Engineer: The target is a Bacillus pectinesterase, or possibly one domain of it: MSGDRAVFKQIRVLGYQDTLYATGTGRQYYENCYIEGTVDFIFGSATAVFKRAEIKSLGNGYITAASTTEAQSYGYVFMDSTLKKGTAAAQSVYLGRPWRPHSAVTFLHTKMDDHVKAEGWHNWDNRDNERTARYKEFGSTGAGSSPANRKMVNHFNPK

The starting minibinder has 64 residues: EFKYVVYYRRGGVIVKSVIILPDIKDEEESRRIVELLVKNAASFPPQELDRIELNGEVVYEVKR

Folding the sequences together gives this model.
């Protein structure tokens, strides 16, 4: 069975906890989409690109909960997107937390409102995740951009 | 626009996710979307799919 490549354009996905289950082994593309939620609201194992997406937080929580496997080179990639403060309070929202070891999330050229916590990432109460998570950022802007204060973004396995 | 509402049972509580598409070519594409939503729900066992509505009408329902 060949892999499925799903392309979603201009869709809106609304929920609270666990809003969009982006999972499986295929590649998914979300372009000009709107996604809102609170806790772990983009979650799963897919390699998924979110381009020019508006990602709105409705309260305290976690934007992503990726379960990317070690064999996958990429998990979730957000590019040219915006993390919007909906009804969430300032400094109340994590960029994500790893549902499984080796989870991968990358933000590229993404504007972040002030609801995004400076530390960025949460370890899901498991210090081992700090060794295996693959969290990266490049070109973040906005009041929620705090690259110097991020946790978990520079740990790597040994050479 | 085409509003799909997916109802799940999670720990004895009904929760929902809403997916809104601006455009659908035809009825066949709508059936493929429903199939995708069903398959997606089945891949996350902690939640049990209850039903899917399209613009207020039930288009898929789990049988007992």
């Amino acid at each position: 069975m060949s892999g499925d490549r799903a392309v979603f354009k201009q869709i809106r996905v609304l929920g609270y906890q666990d809003t969009l289950y982006a999972t499986g082994t295929g590649r998914q593309y979300y372009e000009n989409c709107y996604i809102e939620g609170t806790v772990d609201f983009i979650f799963g194992s897919a390699t998924a690109v979110f381009k020019r997406a508006e990602i709105k937080s409705l309260g305290n929580g976690y934007i992503t909960a990726a379960s990317t496997t070690e064999a996958q080179s990429y998990g979730y990639v957000f590019m040219d997107s915006t993390l919007k403060k909906g009804t969430a309070a300032a400094q109340s929202v994590y960029l994500g937390r790893p549902w499984r070891p080796h989870s991968a999330v990358t933000f590229l050229h993404t504007k972040m409102d002030d609801h995004v916590k400076a530390e960025g990432w949460h370890n899901w109460d498991n210090r081992d995740n700090e060794r295996t998570a693959r969290y990266k950022e490049f070109g973040s802007t906005g009041a929620g951009s705090s690259p110097a204060n991020r946790k978990m973004v520079n740990h790597f396995n040994p050479k | 626009e085409f509003k799909y509402v997916v109802y799940y049972r999670r720990g004895g509580v009904i929760v929902k996710s809403v997916i809104i598409l601006p455009d659908i070519k035809d009825e066949e594409e709508s059936r493929r979307i429903v199939e995708l939503l069903v398959k997606n729900a089945a891949s996350f066992p902690p939640q049990e799919l209850d039903r899917i509505e399209l613009n207020g009408e039930v288009v898929y329902e789990v049988k007992r």

Where does it sit?

Analyst: Along target strands carrying Phe8, Ile11 to Leu14 and Tyr21, and the loops nearby. The binder's second strand pairs backbone to backbone with the target, Val18 with target Leu14 and Ile20 with target Arg12. Its helix lies against target Phe8 and Tyr21, while its Glu1 and Arg10 form salt bridges with target Arg12 and Asp18. All structures and outcomes here are computed, with no binder made or assayed.

Engineer: The first round changes leucine 21 to isoleucine and phenylalanine 44 to tyrosine. Leu21, on the second strand, grazes target Ile11, and Phe44, in a loop, rests against target Tyr21, Phe43 and Trp99. What happens?

Analyst: The modelled interface improves, making this the current lead. Ile21 packs against target Ile11, while Tyr44 keeps the aromatic contacts and adds a hydrogen bond to target Asp18. Either swap could be responsible.

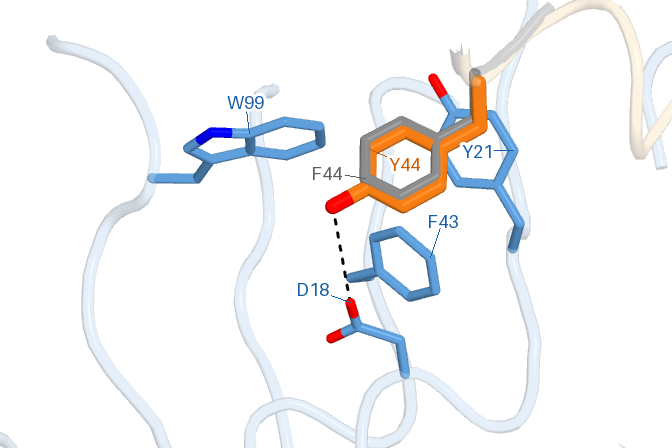
Phenylalanine 44 to tyrosine beside target Asp18, Tyr21, Phe43 and Trp99, with the old side chain gray, the new one orange and target residues blue. Dashes in these pictures mark polar contacts in a single prediction; the discussion ignores those that don't recur across predictions.

Engineer: What about tyrosine 44 to leucine, at that same aromatic patch?

Analyst: It is predicted to bind worse. Leucine still meets target Tyr21 and Phe43 but loses Trp99 and the bond to Asp18. It is probably too short to span the patch, and it has no hydroxyl.

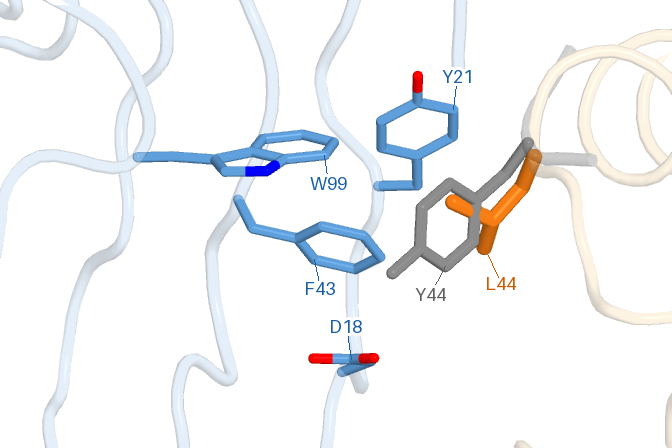
Tyrosine 44 to leucine, with target Asp18, Tyr21, Phe43 and Trp99.

Engineer: Pro22, on the second strand, leans on target Gln10. How does proline 22 to asparagine fare?

Analyst: It ranks lower. Asn22 finds no lasting partner, and the bridge from binder Glu1 to target Arg12 disappears. A small polar group seems a poor replacement for nonpolar packing here.

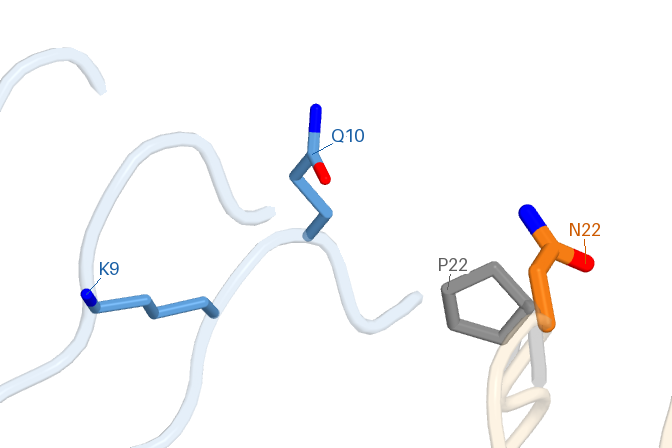
Proline 22 to asparagine, near target Lys9 and Gln10.

Engineer: On the helix, Asn40 packs against target Tyr21 and hydrogen bonds to its backbone. And asparagine 40 to glutamine?

Analyst: That underperforms in silico. Gln40 makes the same contacts, so they don't explain the drop.

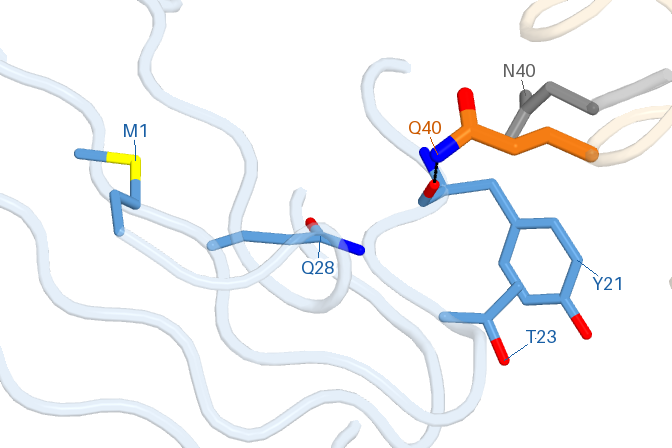
Asparagine 40 to glutamine, with target Tyr21, Thr23 and Gln28.

Engineer: Next is glutamate 1 to valine, at the loop position paired with target Arg12.

Analyst: The modelled interface deteriorates. Valine makes no stable contact, and binder Tyr44 also loses its bond to target Asp18. The arginine likely favors an opposite charge nearby.

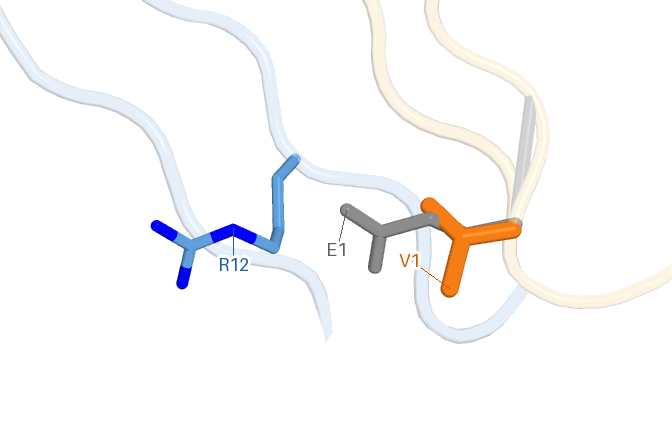
Glutamate 1 to valine, beside target Arg12.

Engineer: Back at the proline touching target Gln10, what does proline 22 to leucine do?

Analyst: This one is expected to be a stronger binder and becomes the current lead. Leu22 packs against target Ile11, and the pose shifts. Binder Val18 leaves target Leu14 for Thr19, binder Arg10 loses its salt bridge, and binder Lys16 now lies against target Asp18 and bonds to its backbone.

The strand pairing slides by one residue, with binder Ile19 and Ile21 now opposite target Leu14 and Arg12. Removing proline frees a backbone NH, but asparagine does that too, so leucine's hydrophobic side chain probably matters.

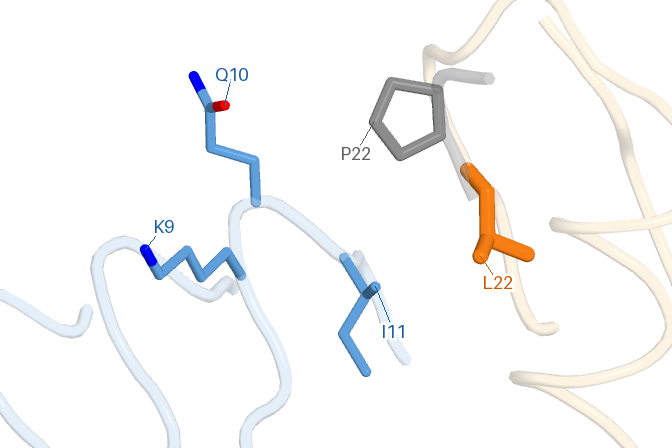
Proline 22 to leucine, with target Lys9, Gln10 and Ile11.

Engineer: In this pose the helix's Leu37 sits among target Phe8, Ile11, Leu20 and Tyr30. How about leucine 37 to methionine?

Analyst: It ranks below the current lead. Met37 holds none of those contacts, and binder Lys16 stops packing on target Asp18, although binder Asn40 gains a bond to the backbone of target Tyr21. Compact, branched leucine may fill this hydrophobic spot better than a flexible chain.

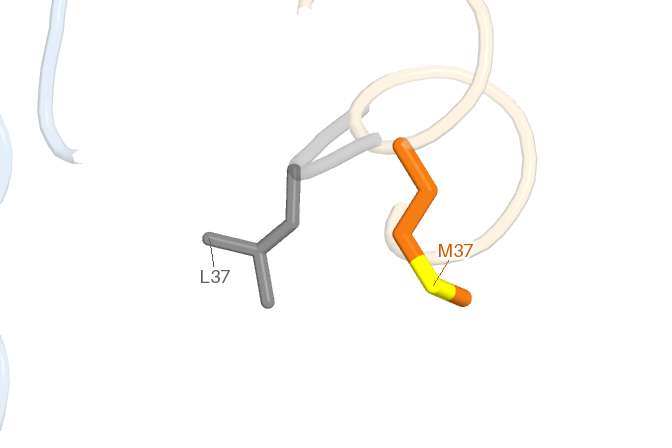
Leucine 37 to methionine, with the old binder laid onto the new pose and no target residue close enough to draw.

Engineer: Then comes valine 18 to tyrosine, where the second strand touches target Thr19.

Analyst: Predicted binding is far worse, and the binder has no reliable placement. There are no new contacts to trust, but the ring may be too bulky for this spot.

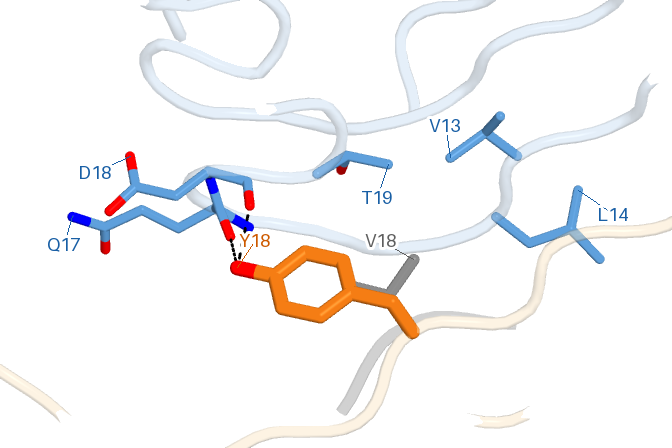
Valine 18 to tyrosine, with target Val13, Leu14, Asp18 and Thr19.

Engineer: Its neighbor Ile19 pairs with the backbone of target Leu14. What follows from isoleucine 19 to tryptophan?

Analyst: The design ranks much lower, with its position on the target uncertain. Tryptophan can make the same backbone bonds, so I suspect its size keeps the strands apart.

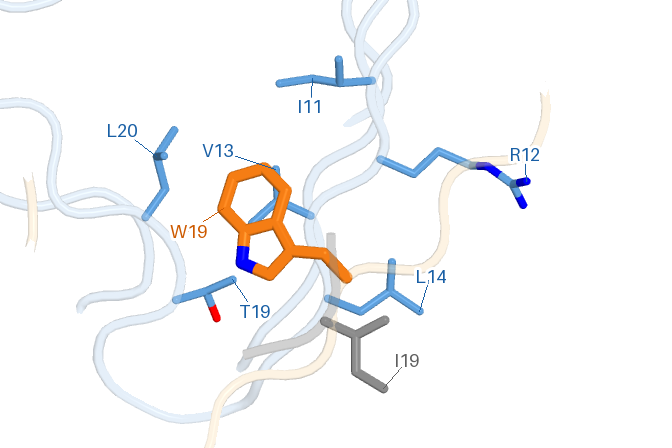
Isoleucine 19 to tryptophan, laid onto the earlier pose, near target Ile11, Val13, Leu14 and Leu20.

Engineer: This round combines lysine 16 to tyrosine with leucine 22 to phenylalanine. On the second strand, Lys16 packs and bonds with target Asp18, and Leu22 meets target Ile11.

Analyst: The pair underperforms badly in silico and yields no dependable pose. Losing a positive charge near the aspartate could hurt, as could crowding the isoleucine, but the two can't be separated.

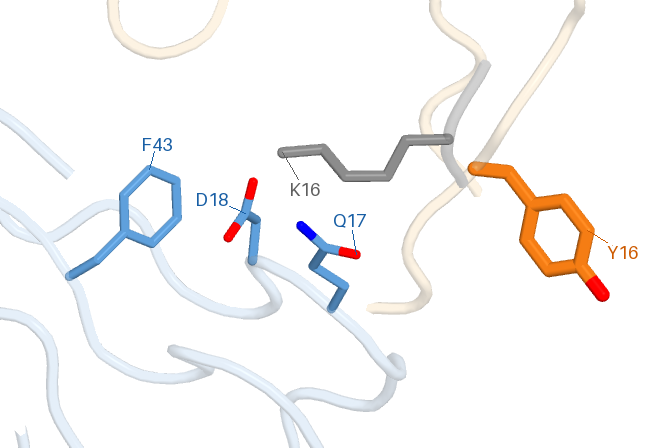
Lysine 16 to tyrosine, with target Gln17, Asp18 and Phe43.

Engineer: And isoleucine 19 to phenylalanine, again at the backbone pairing with target Leu14?

Analyst: It is expected to be a much weaker binder, with no convincing docked arrangement. Both aromatics fare alike here, which suggests a preference for a smaller side chain branched near the backbone, a shape that suits strands.

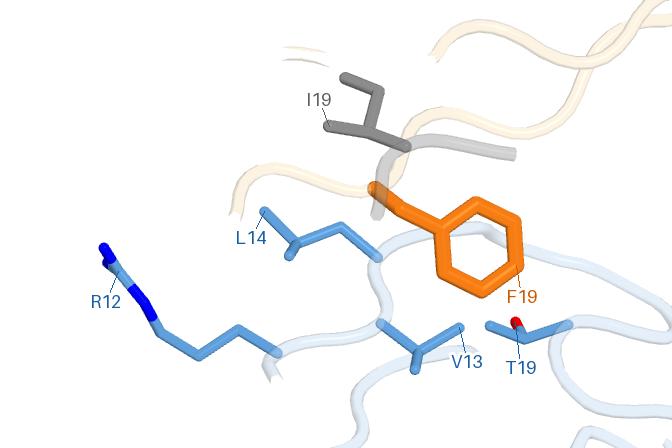
Isoleucine 19 to phenylalanine, laid onto the earlier pose, near target Arg12, Val13, Leu14 and Thr19.

Engineer: Ser43, on the helix, has no regular partner in the current lead. What does serine 43 to tyrosine give?

Analyst: A lower rank. Tyr43 bonds to target Tyr21, but through its backbone, which needs no ring. Meanwhile binder Leu37 loses target Tyr30, so the added bulk may nudge the helix.

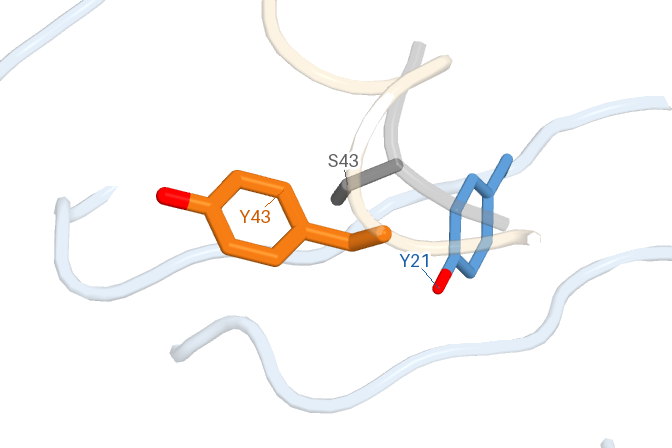
Serine 43 to tyrosine, beside target Tyr21.

Engineer: Ile21 packs against target Arg12 and pairs with its backbone. How does isoleucine 21 to proline come out?

Analyst: The modelled interface deteriorates sharply, leaving no trustworthy pose. Proline lacks the NH that strand pairing uses and tends to kink a strand, which is the likely cause.

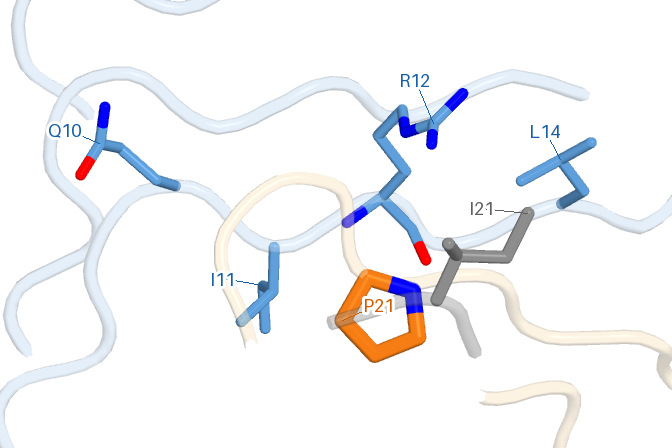
Isoleucine 21 to proline, laid onto the earlier pose, with target Gln10, Ile11, Arg12 and Leu14.

Engineer: What about leucine 36 to alanine, where the helix rests on target Phe8?

Analyst: It ranks about level, so the current lead stays. Ala36 only brushes that ring. Binder Ile33 and Leu37 also cover it in the current lead, which may make this contact dispensable.

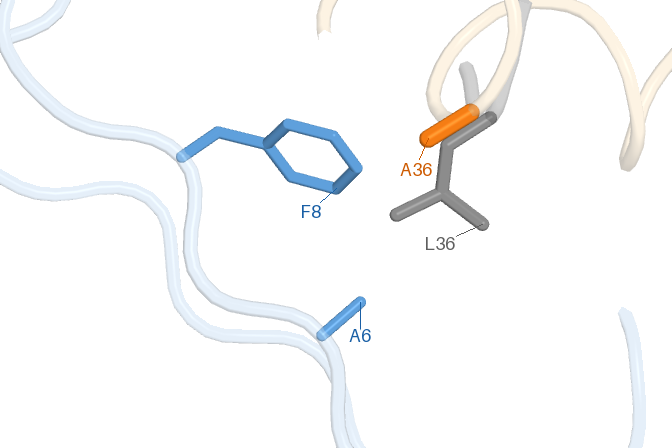
Leucine 36 to alanine, with target Ala6 and Phe8.

Engineer: Asparagine 40 to glutamine comes up again. In the current lead, Asn40 only skims target Tyr21, Thr23 and Gln28.

Analyst: This time it is predicted to bind better and becomes the current lead. Gln40 hydrogen bonds to the backbones of target Tyr21 and Thr23, bonds to Gln28, and packs against Tyr21 and Ala22. Binder Val18 and Leu37 do lose target Thr19 and Tyr30, respectively.

In the earlier pose asparagine already reached its partner, and extra length added no contacts. After the shift, glutamine's additional carbon seems to close a gap.

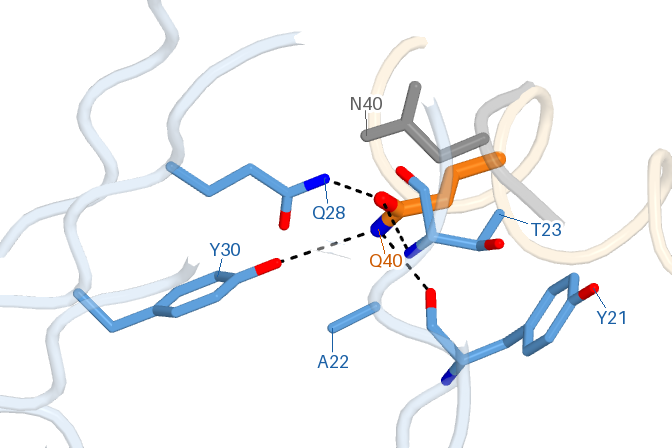
Asparagine 40 to glutamine, with target Tyr21, Ala22, Thr23 and Gln28.

Engineer: Now leucine 36 to phenylalanine comes with proline 46 to phenylalanine. Leu36 lies on target Phe8, and Pro46, in a loop, has no consistent contact.

Analyst: Together they rank far lower. Phe36 touches target Ala6, Phe8 and Gln28, Phe46 reaches target Trp99, and binder Val18, Gln40 and Ser43 pick up contacts. However, binder Lys16, Leu37 and Gln40 stop packing on target Asp18, Phe8 and Tyr21, respectively. The new rings may displace better-fitting contacts, though neither can be singled out.

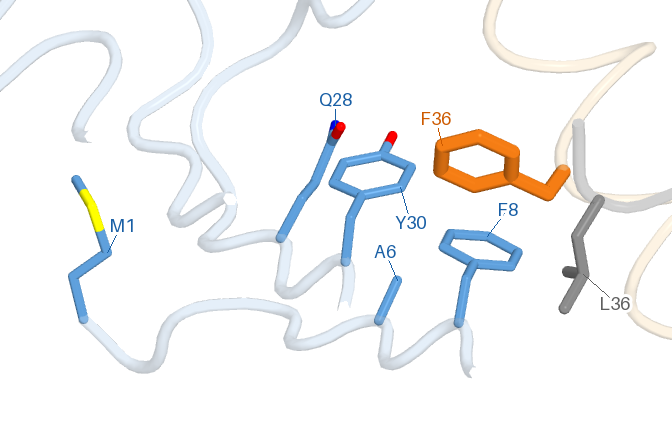
Leucine 36 to phenylalanine, with target Ala6, Phe8, Gln28 and Tyr30.

Engineer: How about isoleucine 33 to asparagine plus tyrosine 44 to asparagine? Ile33, on the helix, meets target Phe8, and Tyr44 lies against target Tyr21, Phe43 and Trp99.

Analyst: That design is expected to be a weaker binder. Asn33 keeps target Phe8 and bonds to the backbone of Val7, but Asn44 retains only Tyr21. Binder Asp23 gains a salt bridge to target Arg12 and binder Val34 meets target Ile11, while binder Lys16 and Leu36 lose packing. Reduced aromatic contact would fit the leucine result at 44, but the swap at 33 may contribute too.

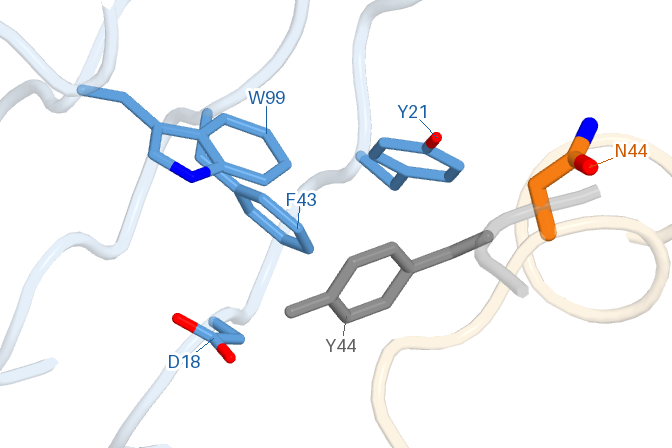
Tyrosine 44 to asparagine, with target Asp18, Tyr21, Phe43 and Trp99.

Engineer: Which design is best overall?

Analyst: The one carrying leucine 21 to isoleucine, proline 22 to leucine, asparagine 40 to glutamine and phenylalanine 44 to tyrosine. It ranks far above the start, with a confidently predicted interface. Its sequence is: EFKYVVYYRRGGVIVKSVIIILDIKDEEESRRIVELLVKQAASYPPQELDRIELNGEVVYEVKR

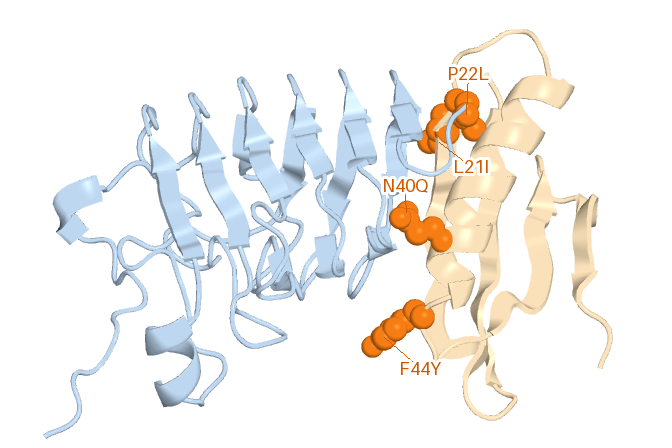
The final complex, with the target pale blue, the binder pale orange and the side chains that differ from the start as orange spheres.

Engineer: So what does this target want from a binder?

Analyst: The predictions favor a strand whose isoleucines at 19 and 21 pair with the backbones of target Leu14 and Arg12, followed by leucine at 22 against target Ile11. Alongside, glutamate at 1 bridges to target Arg12, and lysine at 16 meets target Asp18.

On the helix, they favor leucine at 37 over target Phe8 and Ile11, supported by isoleucine at 33, while 36 tolerates alanine. Glutamine at 40 suits target Tyr21, Thr23 and Gln28, given the shifted pose. Position 44 favors an aromatic ring spanning target Tyr21, Phe43 and Trp99, and tyrosine's early bond to Asp18 is absent from the final model.

They disfavor aromatics at 18 and 19, proline at 21, asparagine at 22, methionine at 37, tyrosine at 43, valine at 1 and a shorter side chain at 44. Added bulk that gains contacts while dislodging existing ones is also predicted to cost binding.